Q: What is the target, and what are the starting sequences?

Target: MRRAYGSVTSRVRLGQWGERQARLYLEAEGYGIVAANFRCRAGEMDIVAIECDELVFVEVKTRRGDAYGQAEESISSVRAGRLVTVAEEFLQSRSAFPYDSETPWRIDLVCVNLDSSGRLLNINHIRHAVEF

Starting binder: MTEEEFEEHMERLLEAVRSGQVGMAHAYADNLLELSEENAAELLKEYVEKYPSEDVRKVENLIKFLESQR

Backbone model:
């Protein structure tokens, strides 16, 4: 009948959907969005935002139904190291203007949790998800 | 989306509004619009008629605002 879906395409759309939900959430909470999907050789940062003169580098995790009892709402030490490197690359890039390496910054995690039918259960915003 | 499912979404949205969780309210409202697709307006009208209140009016206004942005 139709093209096959529910595999790679579903995961890509779920991630893009979750990032959209995270951005909507942050904007409504009064954050300014500075950049989305910043990429450098060290990796990628989902959202770069500003809150009260502090830069907030946001990792977004989207989880649906069957993963929800398993994963912790945290960032592994390996991923944390990569995200710090990406954040530092951003701060030294022209993409950061008018902000710079003197600007206070942190890394947050936003978890977007859906049930198996795609209903939003909650968004859990974990401030200072990476200590450094 | 069934009427029962819509009411479940509305309860989450109302709780977010009542507790001042602005970010969650926006997220729930957007998720509701996505899942209800073309019958959102009809379901919303029926809900507002069934459960009139100031908070339901606030939720109605938020949903209509987000719908206009799509």
């Amino acid at each position: 009948m139709r093209r096959a879906y529910g595999s790679v395409t579903s995961r890509v759309r779920l991630g893009q959907w979750g990032e959209r939900q995270a951005r909507l959430y942050l904007e409504a909470e009064g954050y300014g969005i500075v950049a989305a999907n910043f990429r450098c050789r060290a990796g990628e940062m989902d959202i770069v935002a500003i809150e009260c003169d502090e830069l907030v580098f946001v990792e977004v995790k989207t989880r649906r139904g069957d993963a929800y009892g398993q994963a912790e709402e945290s960032i592994s030490s390996v991923r944390a190291g990569r995200l710090v490197t990406v954040a530092e690359e951003f701060l030294q890039s022209r993409s950061a203007f008018p902000y710079d390496s003197e600007t206070p910054w942190r890394i947050d995690l936003v978890c977007v949790n859906l049930d198996s039918s795609g209903r939003l259960l909650n968004i859990n915003h974990i401030r200072h998800a990476v200590e450094f | 989306m069934t009427e029962e499912e819509f009411e479940e979404h509305m309860e989450r949205l109302l709780e977010a509004v009542r507790s001042g969780q602005v970010g969650m309210a926006h997220a729930y409202a957007d998720n509701l619009l996505e899942l209800s697709e073309e019958n959102a307006a009809e379901l919303l009208k029926e809900y507002v008629e069934k459960y009139p209140s100031e908070d339901v009016r606030k939720v109605e206004n938020l949903i209509k605002f987000l719908e206009s942005q799509r």

A: The target is the UPF0102 protein F4X27_02895 from Chloroflexota. Its site combines a helix face, running from Trp17 to Glu29, with a loop and strand spanning Gly118 to Ile123. The 70-residue minibinder meets it mainly through helix 2, with helix 1 beside target Arg119. All structures and binding effects described here are computed predictions, not measurements.

Q: The first step is Tyr28Val in the binder. What happens?

A: Tyr28, in helix 2, rests on target Leu120 and hydrogen-bonds to the backbone of target Leu121. The mutation is strongly disfavored by the calculation relative to the baseline, meaning the best design so far. No reliable binding pose emerges, perhaps because valine is short and its beta-branched shape suits helices poorly. Tyrosine stays.

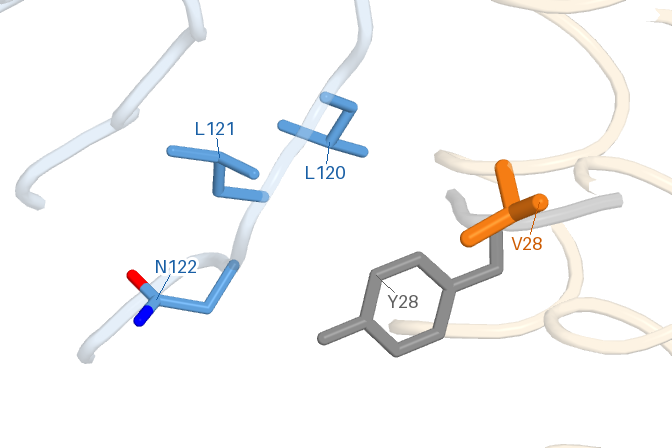
Tyr28Val near target Leu120, Leu121 and Asn122, with the old side chain gray, the new one orange and target residues blue. Throughout, dashed lines are the polar contacts of just the one model drawn; some don't hold up in repeat predictions, and the text doesn't count them.

Q: What about Val22Lys?

A: Val22, at the start of helix 2, touches target Ala28. Lysine is predicted to be beneficial and joins the baseline. It keeps the same contact. Its positive charge may suit nearby target Glu29, although no salt bridge is modelled.

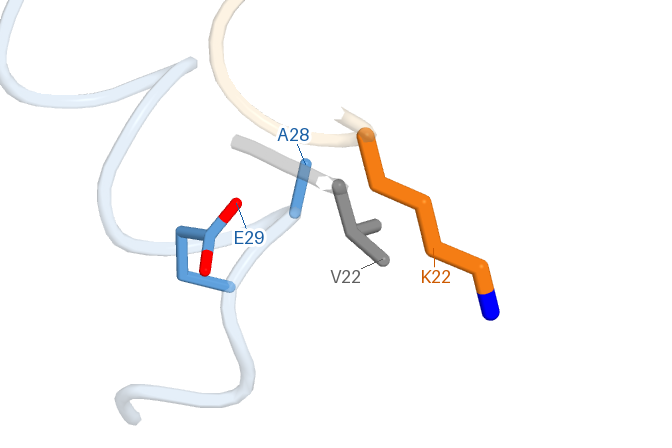
Val22Lys beside target Ala28 and Glu29.

Q: How do His9Trp, His26Met, Asn31Gln and Leu33Val fare together?

A: His9, in helix 1, now only grazes target Arg119. In helix 2, His26 touches target Ala28, while Asn31 lies against target Arg119 and Leu120 and hydrogen-bonds to the Gly118 and Leu120 backbone. Leu33 has no stable target contact. The set is expected to help, and all four carry forward.

Trp9 packs against target Arg119, Met26 adds target Leu24, and Gln31 keeps the backbone bonds while trading packing on target Leu120 for Trp17. Val33 stays off the interface. Better nonpolar coverage may outweigh the losses: binder Glu8's salt bridge to target Arg119, and binder Glu34's salt bridge to target Arg20 and packing on Trp17. No single mutation can be credited.

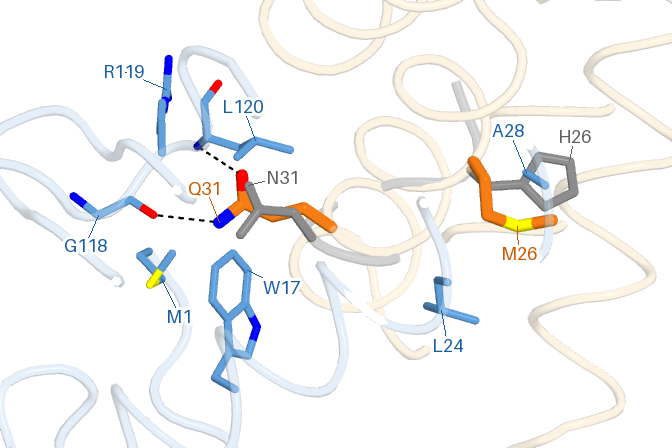
Asn31Gln and His26Met with target Trp17, Leu24, Ala28 and Gly118 to Leu120.

Q: What does Tyr28Leu do?

A: Tyr28 still touches target Leu120 and bonds to the Leu121 backbone. Leucine is predicted to be neutral, so the baseline keeps tyrosine. The Leu120 contact survives, binder Arg12 takes over the backbone bond, and binder Met24 moves from target Tyr25 and Ile123 toward Leu120. Leucine may supply enough reach and helix compatibility where valine does not.

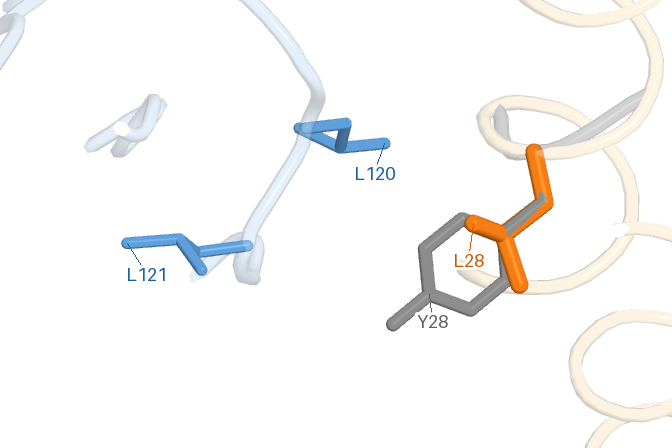
Tyr28Leu beside target Leu120 and Leu121.

Q: And Glu5Tyr, Lys22Arg, Gly23Thr and Gln31Phe?

A: Glu5, in helix 1, forms a salt bridge with target Arg119. Lys22 touches target Ala28, the Gly23 backbone bonds to target Glu29, and Gln31 holds the target loop. This combination is expected to hurt badly and is dropped. No dependable pose is found. Phenylalanine cannot make glutamine's hydrogen bonds, and threonine may crowd a close approach, but their effects are not separated.

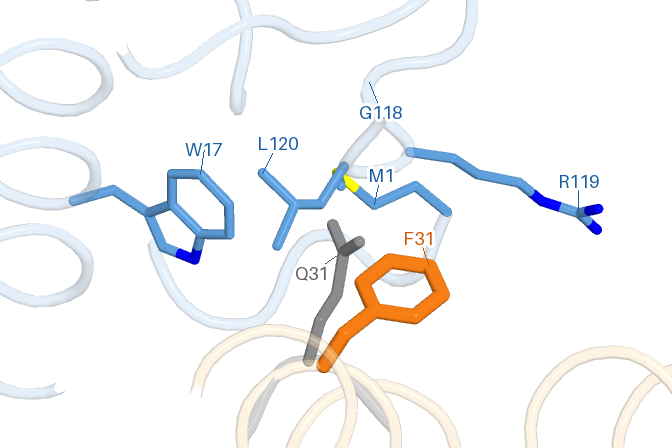
Gln31Phe overlaid on the baseline pose, near target Trp17 and Gly118 to Leu120.

Q: What comes of Asp30Glu?

A: Asp30, in helix 2, makes a salt bridge with target Arg20, a hydrogen bond with target Gln21 and a contact with target Leu24. The calculation strongly disfavors glutamate, so aspartate remains. Only the Leu24 contact persists. The charge is unchanged, which suggests that the extra methylene carries the carboxylate out of position for its polar partners.

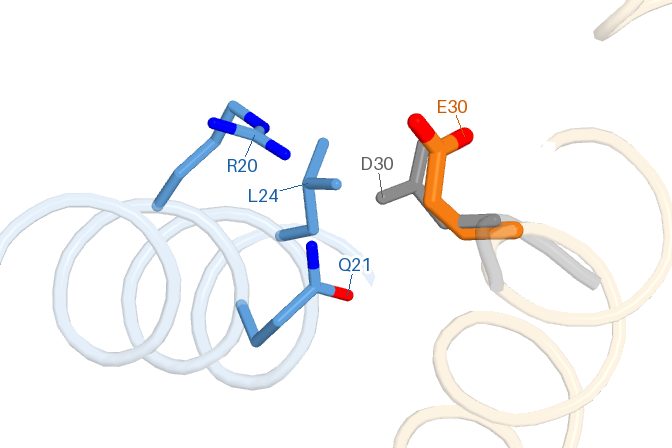
Asp30Glu with target Arg20, Gln21 and Leu24.

Q: How about Met24Leu, Ser36Ala and Ser68Arg?

A: Met24, in helix 2, lies against target Tyr25, Asn122 and Ile123. The serines, in helices 2 and 4, have no lasting target contact. The predicted effect is neutral, and the baseline stands. Of those partners leucine retains only Asn122, and the other new residues stay off the target. A smaller footprint at position 24 thus seems tolerable.

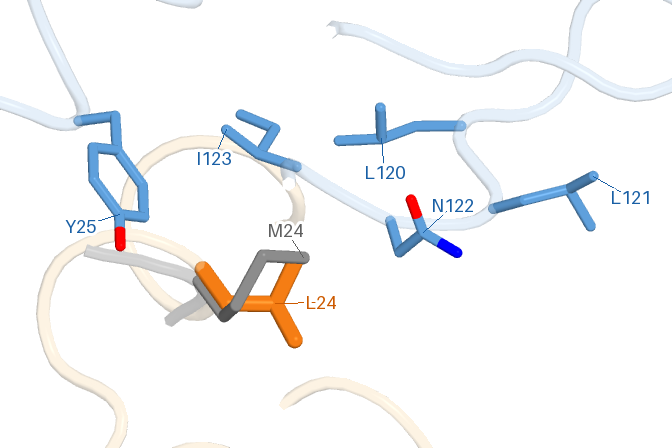
Met24Leu near target Tyr25 and Leu120 to Ile123.

Q: What is predicted for Val59Ala?

A: Val59 sits in helix 4, without a regular target partner. Alanine is predicted to be deleterious and is not kept. It makes no target contact either, yet binder Gln31 loses its bond to target Gly118 and its packing on Arg119, while binder Leu66 gains target Leu24. Trimming valine may alter how the binder's own helices support the interface.

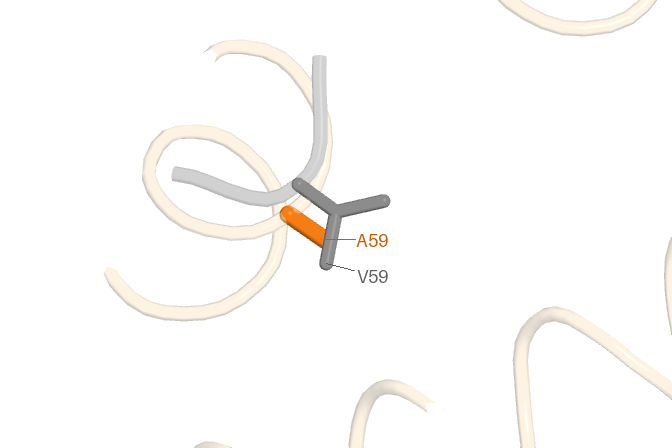
Val59Ala, with no target residue close enough to draw.

Q: What happens with Gln21Arg, Gln31Arg and Glu37Leu?

A: Binder Gln21, in a loop, brushes target Glu29. Gln31 contacts target Trp17 and the target loop, and Glu37, in another binder loop, has no steady partner. The trio is heavily disfavored and set aside. It yields no trustworthy pose. Arginine at 31 might fit the backbone bonds poorly and repel target Arg119, though it is not tested alone.

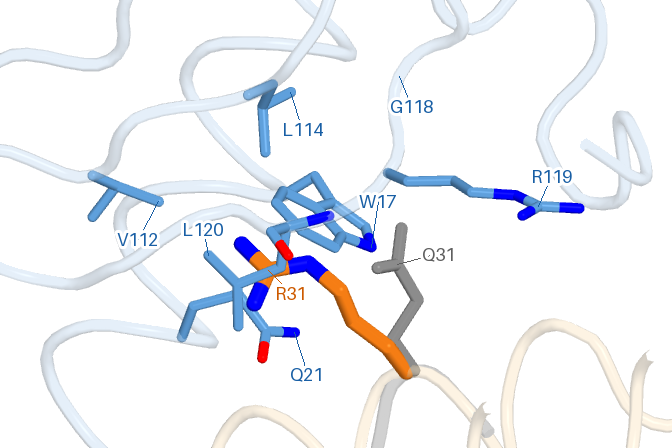
Gln31Arg overlaid on the baseline pose, near target Trp17, Gln21 and Gly118 to Leu120.

Q: And Ala27Tyr, Gln31Asn and Leu35Arg, all in helix 2?

A: Ala27 lightly touches target Gln21, Leu120 and Ile123, Gln31 bonds to the target loop, and Leu35 skims target Arg2. These mutations are expected to hurt greatly, leaving the baseline unchanged. The binder cannot be placed with confidence. Asparagine makes the loop bonds in the starting design, so suspicion falls more on tyrosine's bulk or the added positive charge.

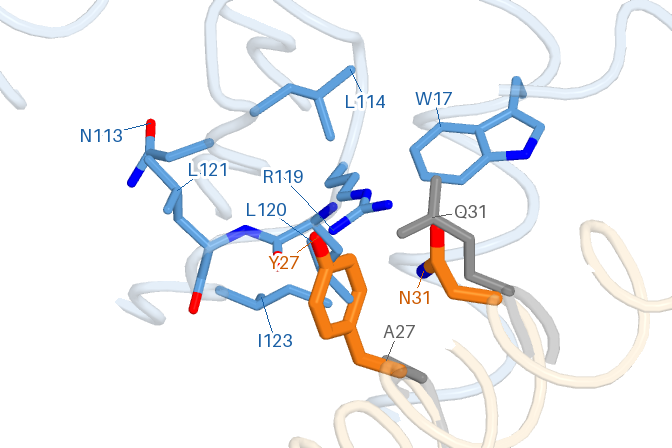
Gln31Asn and Ala27Tyr overlaid on the baseline pose, near target Trp17, Arg119, Leu120 and Ile123.

Q: What about Ala27Gln, Tyr28Ile and Leu35Glu?

A: Ala27 and Leu35 make those same light contacts, and Tyr28 engages target Leu120 and Leu121. The step is predicted to be highly deleterious and is discarded, with no convincing pose. Position 27 may lack room for glutamine, and isoleucine is beta-branched like valine, but neither explanation is isolated.

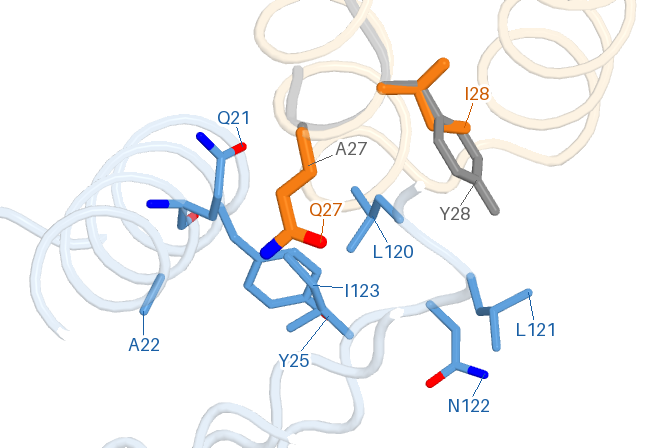
Ala27Gln and Tyr28Ile overlaid on the baseline pose, near target Gln21, Tyr25 and Leu120 to Ile123.

Q: How do Glu5Ile, Trp9Phe and Gln31Gly fare?

A: All three original residues contact target Arg119, and Gln31 also bonds to the backbone on either side of it. The calculation strongly disfavors the set, so none is kept. No clear pose results. Plausibly, removing both the salt bridge and the glutamine side chain releases the target loop, and glycine may also loosen helix 2.

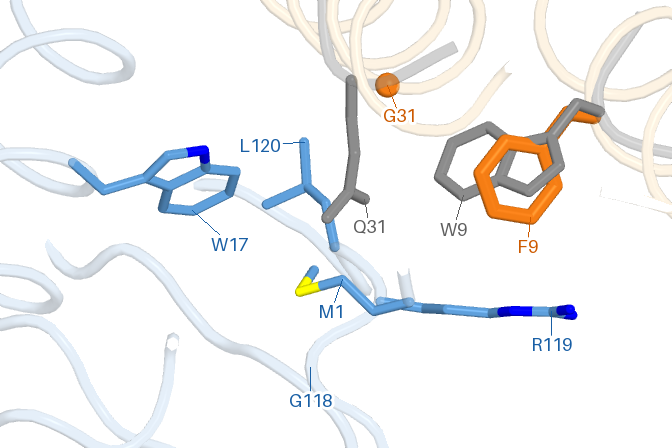
Gln31Gly and Trp9Phe overlaid on the baseline pose, near target Trp17 and Gly118 to Leu120.

Q: What follows from Trp9Phe, Asp30Lys and Glu34Arg?

A: Trp9 rests on target Arg119, Asp30 pairs with target Arg20, and Glu34, in helix 2, hydrogen-bonds to target Trp17. A large deleterious effect is predicted, and the baseline holds. The pose is unresolved. A likely contributor is that two acids become positive residues close to the positive Arg20.

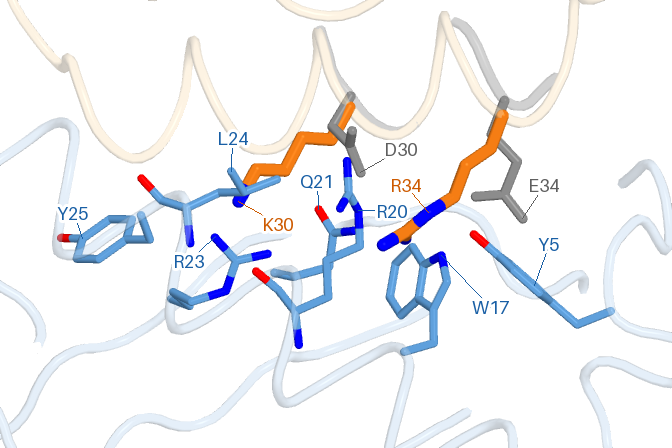
Asp30Lys and Glu34Arg overlaid on the baseline pose, near target Trp17, Arg20, Gln21 and Leu24.

Q: And Met24Arg, Met26Ala, Glu34Arg and Glu37Asp?

A: Met24 contacts target Tyr25, Asn122 and Ile123, and Met26 covers target Leu24 and Ala28. Glu34 bonds to target Trp17, while Glu37 stays clear. Together the mutations are expected to hurt severely and are not adopted. There is no reliable pose to inspect, but lost nonpolar packing and the charge reversal at 34 could each contribute.

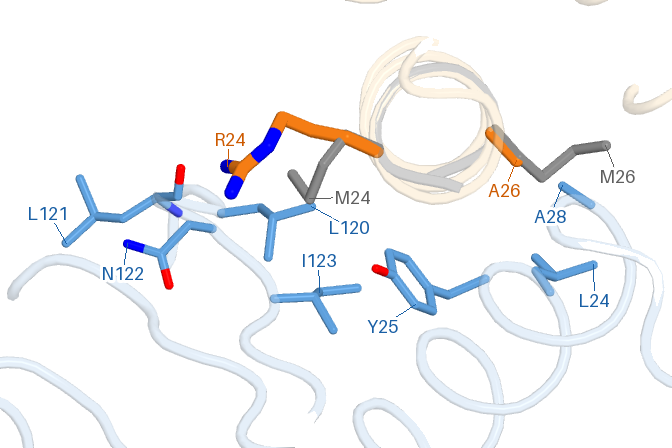
Met24Arg and Met26Ala overlaid on the baseline pose, near target Leu24, Tyr25, Ala28 and Ile123.

Q: What do Ala16Ile, Met24Leu and Gln69Leu do?

A: Met24 has the partners just described. Ala16, in helix 1, and Gln69, in helix 4, lack stable target contacts. This set is strongly favored by the calculation and becomes the baseline.

Binder Leu24 packs against target Leu120 and Asn122, while binder Tyr28 gains target Arg119 and loses its bond to target Leu121. Ile16 and Leu69 stay off the target. Since Met24Leu also appears in a neutral set, these two may matter, perhaps through internal packing. The contacts alone do not explain the size of the gain.

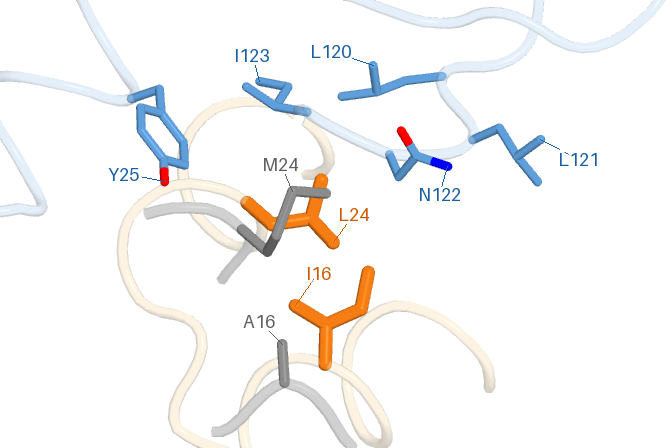
Met24Leu and Ala16Ile, with target Tyr25 and Leu120 to Ile123.

Q: What about Leu24Ala in the binder?

A: That leucine sits against target Leu120 and Asn122. Alanine is predicted to be strongly deleterious, so leucine stays. Ala24 only grazes target Tyr25, the pose shifts, and binder Tyr28 loses target Arg119. Nonpolar bulk here appears to help seat helix 2.

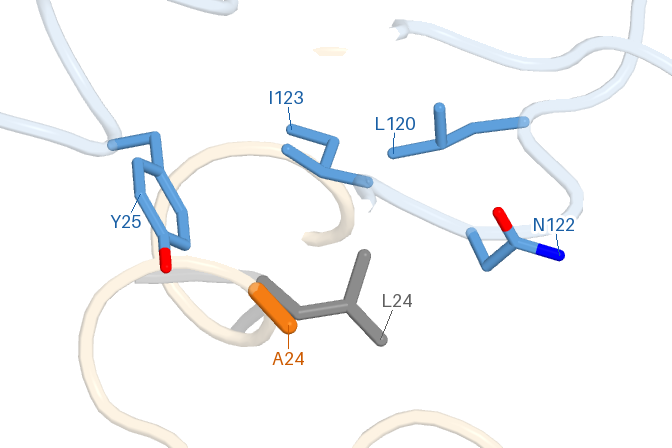
Binder Leu24Ala near target Tyr25, Leu120, Asn122 and Ile123.

Q: And Glu37Gln?

A: This loop residue has no persistent target contact. The mutation is predicted to be neutral and is not carried forward. Glutamine finds no steady partner either, suggesting that the charge here matters little.

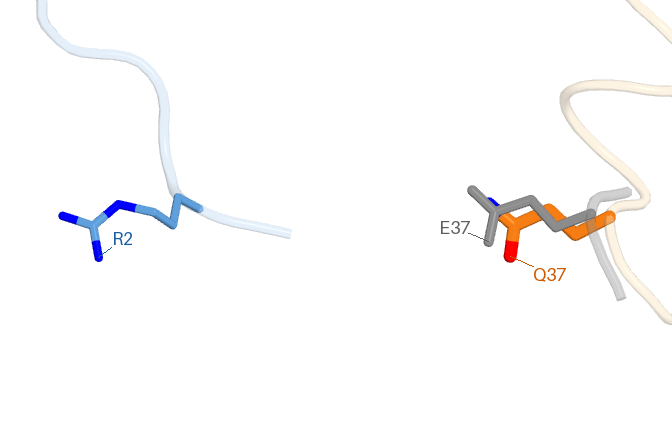
Glu37Gln with target Arg2.

Q: Which design is best overall?

A: It is the one carrying His9Trp, Ala16Ile, Val22Lys, Met24Leu, His26Met, Asn31Gln, Leu33Val and Gln69Leu. The calculation favors it far above the start, and its interface is predicted with confidence.

Final binder: MTEEEFEEWMERLLEIVRSGQKGLAMAYADQLVELSEENAAELLKEYVEKYPSEDVRKVENLIKFLESLR

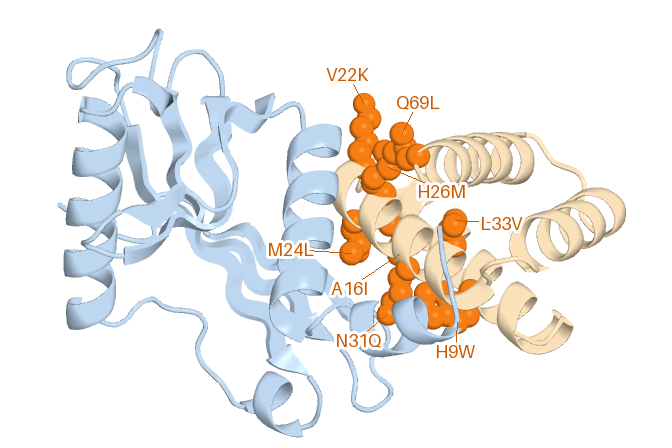
The final complex, with the target pale blue, the binder pale orange and side chains that differ from the start as orange spheres.

Q: What does this target want from a binder?

A: The predictions favor a helix bridging the target's helix and loop with well-fitted polar groups. Binder Asp30 meets target Arg20 and Gln21, and even glutamate is a poor substitute. Binder Gln31 bonds to the target's Gly118 and Leu120 backbone, as asparagine also can. The binder's Gly23 backbone meets target Glu29, and its Glu34 meets target Trp17.

Around these, they favor substantial nonpolar side chains: leucine at binder position 24 against target Leu120 and Asn122, methionine at 26 over target Leu24 and Ala28, tyrosine or leucine at 28 on target Leu120, and tryptophan at 9 against target Arg119. Support for Trp9, Met26 and Gln31 comes from combined mutations, as does that for Ile16 and Leu69 away from the interface.

They disfavor alanine at binder positions 24 and 59, and valine at 28. Less certainly, because the mutations come in groups, they argue against enlarging Gly23 or Ala27, removing the amide at 31, and placing positive charges at 30, 31 or 34 near the target's arginines.